# Mutating a minibinder against MraZ

The target is the transcriptional regulator MraZ from Nocardioides sp.

Target sequence: MNFLGTYTPKLDEKGRLFLPAKFRDRLAEGLVVTQGQENCLVVWPTDVFMEEARRAQATPMTVRGARDYARVLFAGADEGALDKQGRINIAAPLREYAALDREVVVIGVMDRIEIWDPVRWREYSAGAQAKFAELDEQPAHTSG

Starting binder sequence: SDEFEEIAELMRKLAKEGKSLKEIFKALIKAGYDVNPYQFFRMIQYLAERDPEFKKYLEEILK

Modelled complex:
């Protein structure tokens, strides 16, 4: 099952939040929370994390960005599970890394979930929207 | 079938047809997928990491 959509749940005082119901089945067998390169958090099904870890280890460390990506991916990785109510618990160091407070943005990104501070999300998604607006029509296709 | 697989197949197909990234995004929206520009770029990154032909397509159109 893939993760799609954008949601704005609330983080409680104990660092827990409800994930959207449609995301929960894919996480039922375990999950890993990691740091994201853009100071967000990434939530992985355990099997997907293990595949990504294998890919990261196979990338030569001389490749620009590969060392930084591997550091972010493995540093602070926290194995967990949904509780019976469908909540994820986010450890304090990870909440600090992503500057999470009560309001968060949860987005599905195909095989993983990202958790964002709303201010960082607005800034980063505005940048993505600007990049999208600057894309050219490619000369290799016909006008339609 | 799995939405992820459907999206990936559509993106690969349109890339092989020479469509622009804007055309691919519009096709995803027309198909009814809930995708914003950030999610779209993450999908592009996901495919480029796993599909060498898609990676070459990106390198050619972003020059």
């Amino acid at each position: 099952m893939n993760f799609l959509g954008t949601y704005t749940p609330k983080l409680d005082e104990k660092g827990r939040l409800f994930l959207p119901a449609k995301f929960r089945d894919r996480l039922a067998e375990g999950l890993v929370v990691t740091q994201g390169q853009e100071n967000c958090l990434v939530v992985w099904p355990t099997d997907v994390f293990m595949e990504e870890a294998r890919r990261a280890q196979a990338t030569p460390m001389t490749v620009r960005g590969a060392r930084d990506y591997a550091r972010v991916l493995f540093a602070g990785a926290d194995e967990g599970a949904l509780d019976k109510q469908g909540r994820i618990n986010i450890a304090a160091p990870l909440r600090e890394y992503a500057a999470l407070d009560r309001e968060v943005v949860v987005i599905g990104v195909m095989d993983r979930i990202e958790i964002w501070d709303p201010v960082r999300w607005r800034e980063y998604s505005a940048g993505a929207q600007a990049k999208f607006a600057e894309l050219d029509e490619q000369p290799a296709h016909t006008s339609g | 079938s799995d939405e992820f697989e459907e999206i990936a197949e559509l993106m690969r197909k349109l890339a092989k047809e020479g469509k622009s990234l804007k055309e691919i995004f519009k096709a995803l929206i027309k198909a009814g997928y809930d995708v914003n520009p950030y999610q779209f770029f993450r999908m592009i990154q996901y495919l480029a990491e796993r599909d060498p032909e898609f990676k070459k397509y990106l390198e050619e159109i972003l020059k």

Every structure and binding outcome here is a computed prediction, with no experimental measurement behind it.

## 1. R42E

Say we engineer R42E into the starting binder, our first reference. Gain, loss, or no real change in binding?

Prediction: Gain. In binder helix 3, R42 forms a salt bridge with target E114 but sits near the positive target R112. E42 pairs with R112 instead, keeps contact with target V109 and adds M110. Turning repulsion into attraction probably explains the gain. R42E is carried forward.

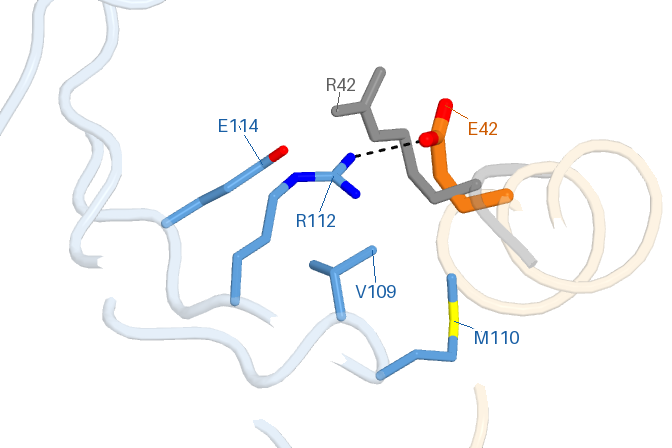
R42E near target V109, M110, R112 and E114, with the old side chain gray, the new one orange and target residues blue. Here and below, any dashes link polar atoms that lie close in one sampled model; the text counts only contacts that most of the models share.

## 2. Y38F

Compare the Y38F mutant with the reference: which binds more tightly?

Prediction: The reference does. Y38, in binder helix 3, rests against target I107, W121 and Y124 and hydrogen-bonds to E114. Phenylalanine retains those nonpolar neighbors and adds V109, but lacks the hydroxyl that bonds to E114, suggesting that this bond matters.

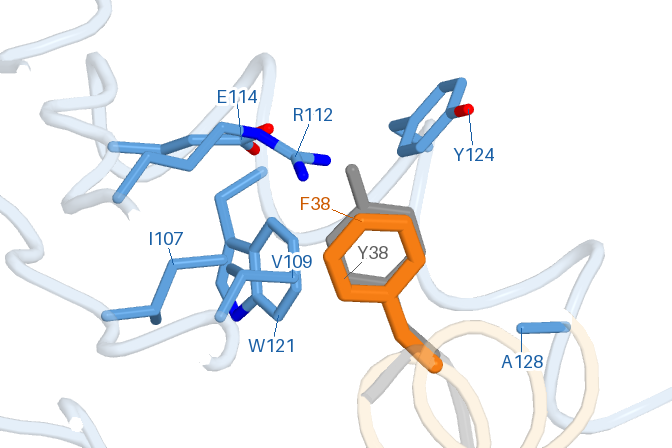
Y38F among target I107, V109, E114, W121 and Y124.

## 3. L21V

So if I introduce L21V, does binding go down?

Prediction: Yes, it drops. Either side chain touches target L135 from binder helix 2, although the shorter valine may fit less snugly. Elsewhere, binder Q39 loses its hydrogen bond to the backbone of target G5. The contacts leave the cause uncertain.

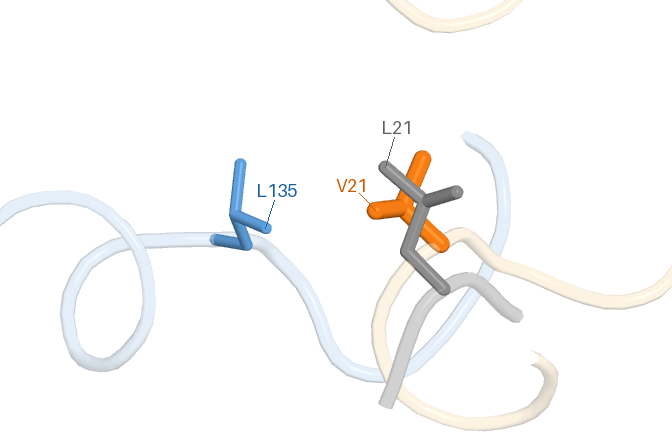
L21V beside target L135.

## 4. F41S

How would you rate the effect of F41S on binding?

Prediction: Very harmful, most likely. From binder helix 3, F41 nestles against target A128, K131, F132 and L135. With serine, the binder cannot be placed reliably on the target. A small polar group presumably leaves this largely nonpolar patch uncovered.

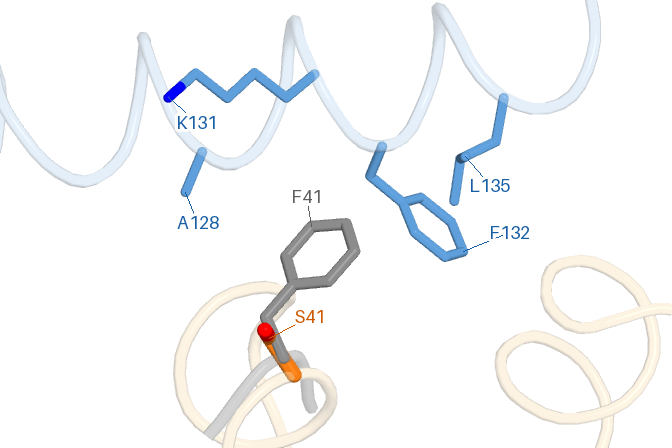
F41S facing target A128, K131, F132 and L135.

## 5. F41K

Assume F41K is introduced. Is binding predicted to drop?

Prediction: Yes, steeply. Again no dependable complex emerges. Lysine is longer than serine, but it would bring a charge to the patch that the ring covers, close to target K131. Length alone appears to be no substitute for a hydrophobic ring.

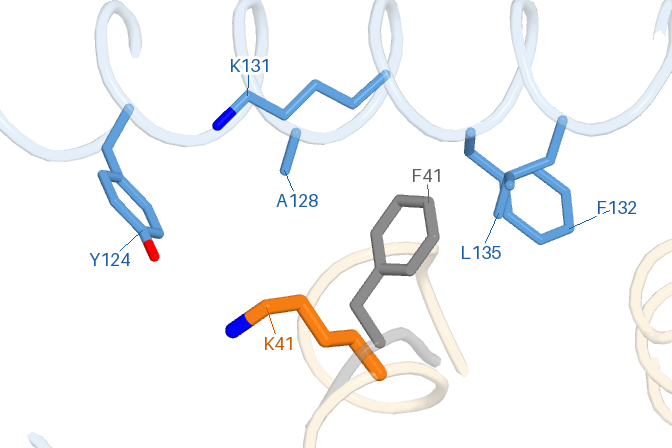
F41K near target Y124, A128, K131, F132 and L135.

## 6. F4W/K22W/K26R/Q39H

Can F4W/K22W/K26R/Q39H be regarded as beneficial for engaging the target?

Prediction: No, it is detrimental. In the reference, binder F4 touches target N2 and M110, binder K22 grips the target's F132–E137 stretch, binder K26 grazes E137, and binder Q39 bonds to the target backbone at G5 and G108. The mutant's placement is uncertain. Losing the K22 charge is a plausible cost, but no mutation can be singled out.

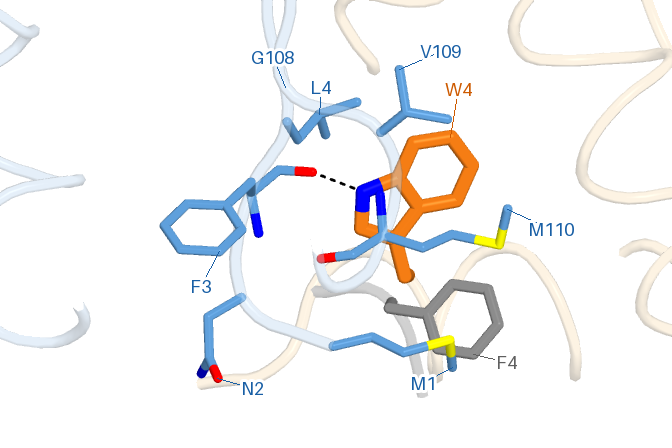
F4W near target N2, L4 and M110.

## 7. K22R

Say we engineer K22R into the binder. Gain, loss, or no real change?

Prediction: Loss. K22, in binder helix 2, lies against target F132, hydrogen-bonds to the backbone of A133 and L135, and forms a salt bridge with E137. Arginine trades all this for pairing with target D136. The charge is unchanged, so lysine's length and compact tip probably suit this loop better.

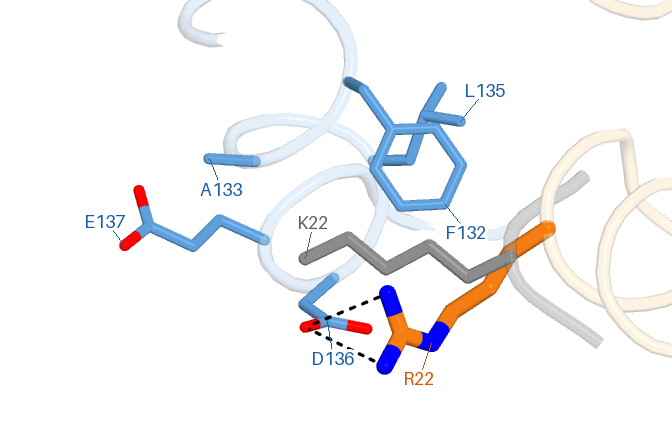
K22R with target F132, A133, L135, D136 and E137.

## 8. E3L/S20N/K26H/M43P

Which binds more tightly, the E3L/S20N/K26H/M43P mutant or the reference?

Prediction: The reference, by far. There, binder E3 and M43 touch target L4, with M43 also meeting M110. Binder S20 bonds to the backbone of target E137, a residue that binder K26 only brushes. The mutant has no trustworthy binding mode. Proline may disrupt helix 3, though its effect is not isolated.

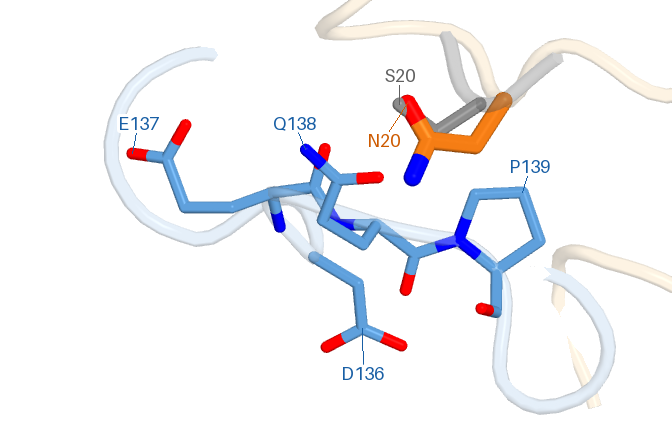
S20N laid onto the reference pose, beside target D136, E137, Q138 and P139.

## 9. E42M

If I introduce E42M, does binding go down?

Prediction: Yes, it drops. Binder E42 touches target V109 and M110 and pairs with R112. Methionine could offer nonpolar contact but no salt bridge, and the mutant's position on the target is unresolved. Glutamate's predicted advantage over both arginine and methionine points to a preference for negative charge.

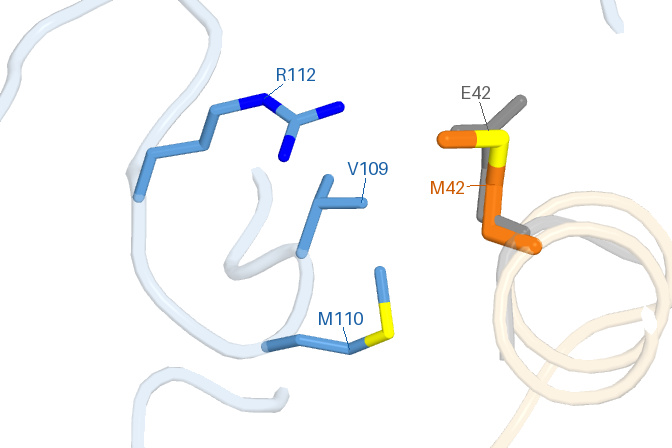
E42M near target V109, M110 and R112.

## 10. F4V

How does F4V rate as a modification to binding?

Prediction: Neutral, most likely. Valine in binder helix 1 still reaches target N2 and M110, as phenylalanine does, so the large ring seems dispensable. The reference keeps F4.

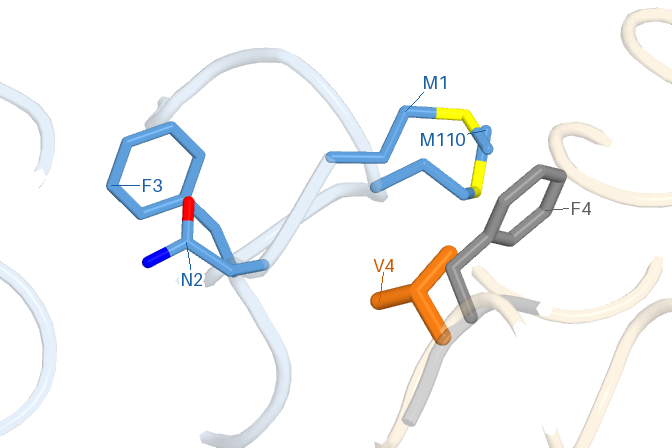
F4V beside target M1, N2, F3 and M110.

## 11. Q39V

Assume Q39V is introduced. Is binding expected to drop?

Prediction: No, it is expected to rise. Q39, in binder helix 3, hydrogen-bonds to the backbone of target G5 and G108, whereas valine only skims L4 and G108. Binder V35 also loses target L4, and binder E42 loses M110. These contacts do not explain the gain; perhaps glutamine's bonds fail to repay the cost of shedding water. Q39V is carried forward.

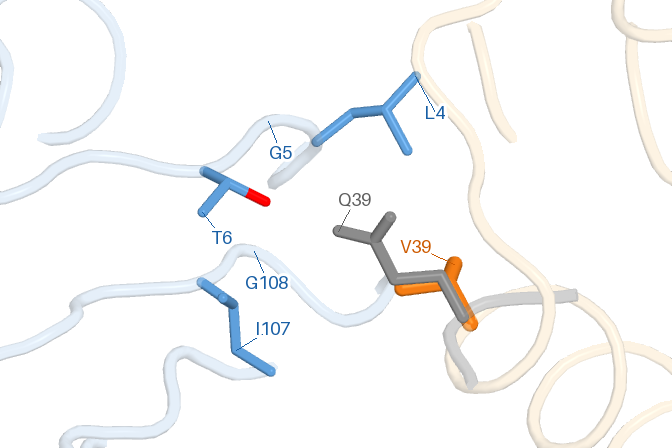
Q39V near target L4, G5 and G108.

## 12. Y38I

Can Y38I be regarded as beneficial for binding?

Prediction: No, it is strongly detrimental. Isoleucine lacks both the hydroxyl that bonds to target E114 and the ring that meets I107, W121 and Y124, and no reliable complex results. Given the milder predicted loss with Y38F, both features probably contribute.

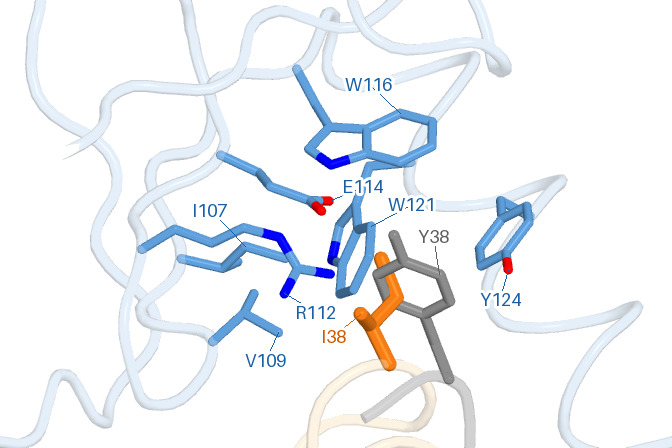
Y38I among target I107, E114, W121 and Y124.

## 13. S20N/Y33L/E42R/R50K

Say we build S20N/Y33L/E42R/R50K. Gain, loss, or no real change in binding?

Prediction: A large loss. In the reference, binder S20 holds the target's E137–P139 loop, binder Y33 grazes target L4, binder E42 pairs with target R112, and binder R50 sits near the like-charged target R55. The mutant cannot be positioned with confidence. E42R reverses an earlier predicted gain and probably contributes, though the other mutations may too.

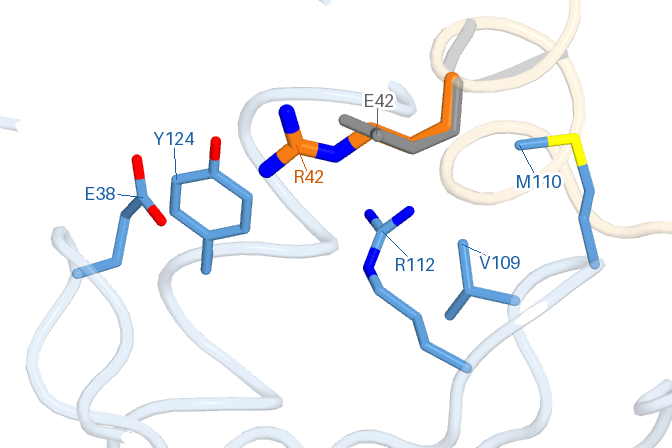
E42R laid onto the reference pose, near target V109, M110 and R112.

## 14. S20W/D34N/F41W/M43L

Compare S20W/D34N/F41W/M43L with the reference: which binds more tightly?

Prediction: The reference, by a wide margin. Each replaced binder residue has a target partner: S20 has E137–P139, D34 has G5, F41 has the patch around F132, and M43 has M110. No convincing arrangement emerges for the mutant. The tryptophans may crowd their sites, but the individual effects cannot be separated.

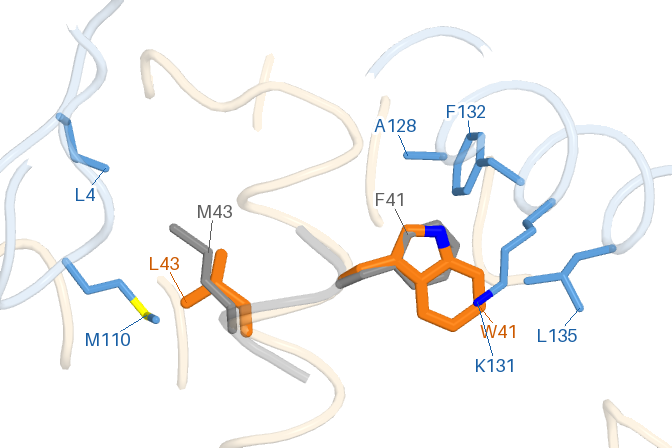
F41W/M43L with target L4, M110, A128, K131, F132 and L135.

## 15. A15S

So if I introduce A15S, does binding go down?

Prediction: No, it holds steady. Neither residue makes lasting target contact from this spot in binder helix 1. Elsewhere, binder Y33 settles against target L4, without evident benefit. The reference keeps A15.

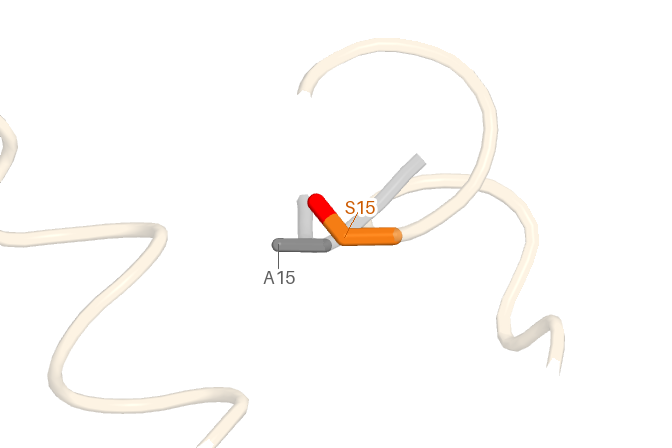
A15S, with no target residue close enough to draw.

## 16. F4V/I7V/K16R/E23Q

How would you rate F4V/I7V/K16R/E23Q for binding?

Prediction: Highly beneficial, most likely. In binder helix 1, V4 keeps target N2 and M110 and adds M1, position 7 still brushes target L4, and position 16 remains out of steady contact. In helix 2, Q23 trades the contact of E23 with target P139 for light touches along E137–P139. Binder Y33 and V35 gain contact with target L4.

Smaller side chains may let the binder settle around L4, and removing a negative charge near target E137 may help. F4V alone is predicted to be neutral in an earlier reference, and the others are not tested singly, so the credit belongs to the set. All four are carried forward.

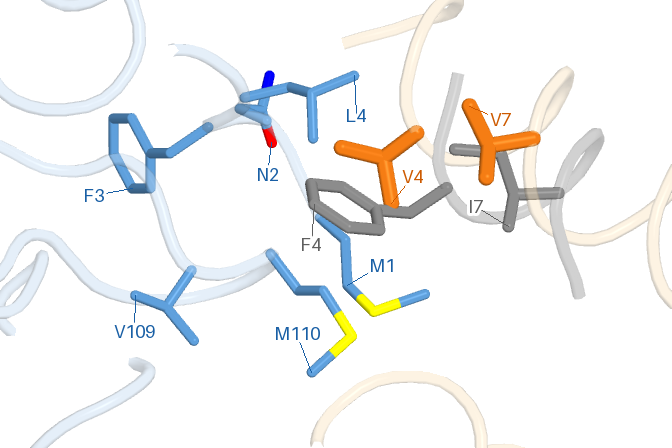
F4V/I7V near target M1, N2, L4 and M110.

## 17. K30D

Assume K30D is introduced. Is binding predicted to drop?

Prediction: No, it stays level. Position 30 in binder helix 2 has no persistent target contact with either charge. Binder K26 loses its salt bridge to target E137, suggesting that this pairing is dispensable. The reference keeps K30.

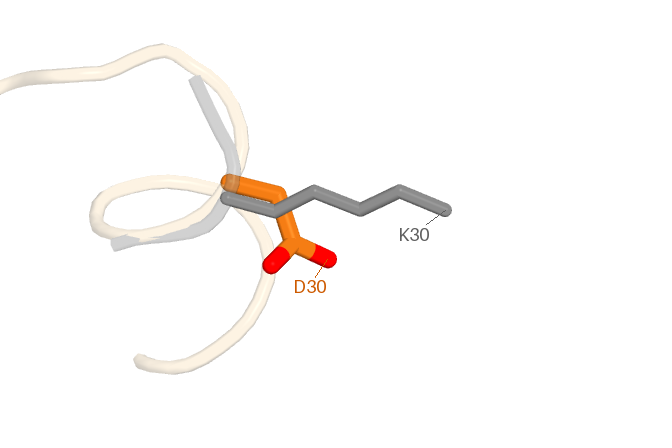
K30D, with no target residue near enough to show.

## 18. A8L

Can A8L be regarded as beneficial for engaging the target?

Prediction: Yes, it is beneficial. Neither residue steadily touches the target from binder helix 1, so the contacts offer no explanation. Leucine might improve the binder's internal packing. A8L is carried forward.

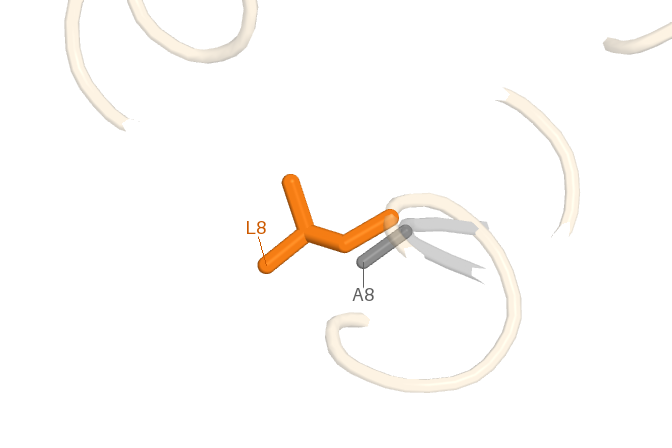
A8L, with no target residue within drawing range.

## 19. D2Q/V4Q/G18V/K26R

Say we engineer D2Q/V4Q/G18V/K26R into the binder. Gain, loss, or no real change?

Prediction: A large loss. Binder Q4 adds a hydrogen bond to the backbone of target N2, binder E49 gains a salt bridge with target R55, and position 2 remains peripheral. However, binder V18 loses glycine's faint contact with target P139, binder R26 lacks the salt bridge to target E137, and binder S20 loses its bond to that residue's backbone. A loosened hold on this loop may outweigh the additions, though no single mutation can be blamed.

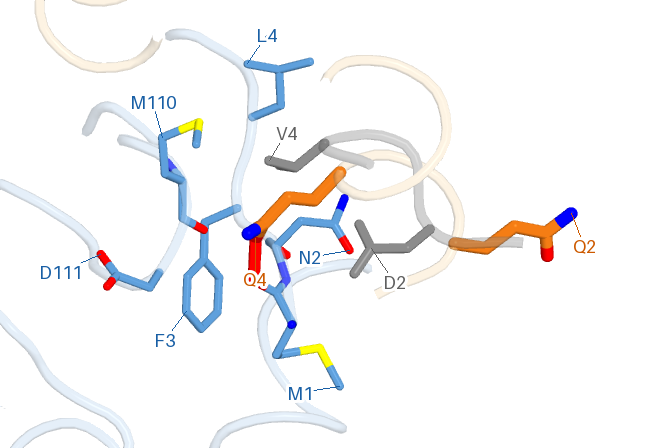
D2Q/V4Q near target M1, N2 and M110.

## What the predictions favor

The best design is mutant 18, which carries F4V/I7V/A8L/K16R/E23Q/Q39V/R42E and is predicted to bind far better than the starting binder.

Final sequence: SDEVEEVLELMRKLAREGKSLKQIFKALIKAGYDVNPYVFFEMIQYLAERDPEFKKYLEEILK

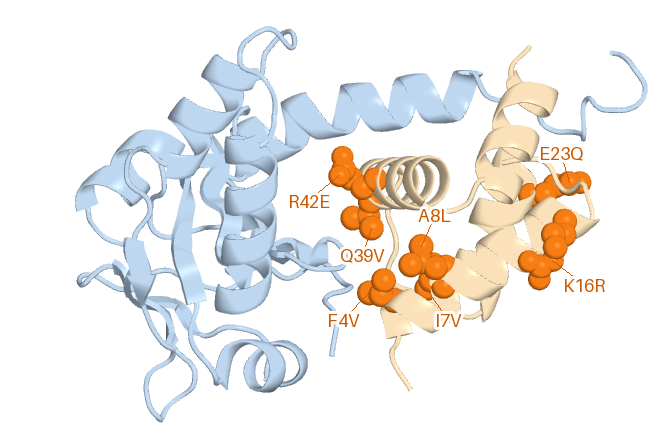
The final complex, with the target pale blue, the binder pale orange and side chains that differ from the start as orange spheres.

In binder helix 3, the predictions favor tyrosine at 38 to meet target W121 and Y124 and bond to E114, phenylalanine at 41 to cover the patch around target F132, and glutamate at 42 opposite target R112. Valine is preferred to glutamine at 39, despite making little contact.

Along the target's L135–P139 loop, they favor leucine at binder position 21 and lysine at 22, which combines backbone hydrogen bonds with a salt bridge. Binder S20 also bonds to this loop, and binder M43 meets target M110. Both seem worth keeping, although they are changed only in combinations. Near target N2 and L4, valine suffices at binder position 4, with Y33 and V35 adding contact. The F4V/I7V/K16R/E23Q set is favored as a whole, as is leucine at 8, away from the interface.

The predictions argue against removing the aromatic rings at binder positions 38 and 41 or the negative charge at 42. Even the conservative mutations Y38F, L21V and K22R are expected to weaken binding.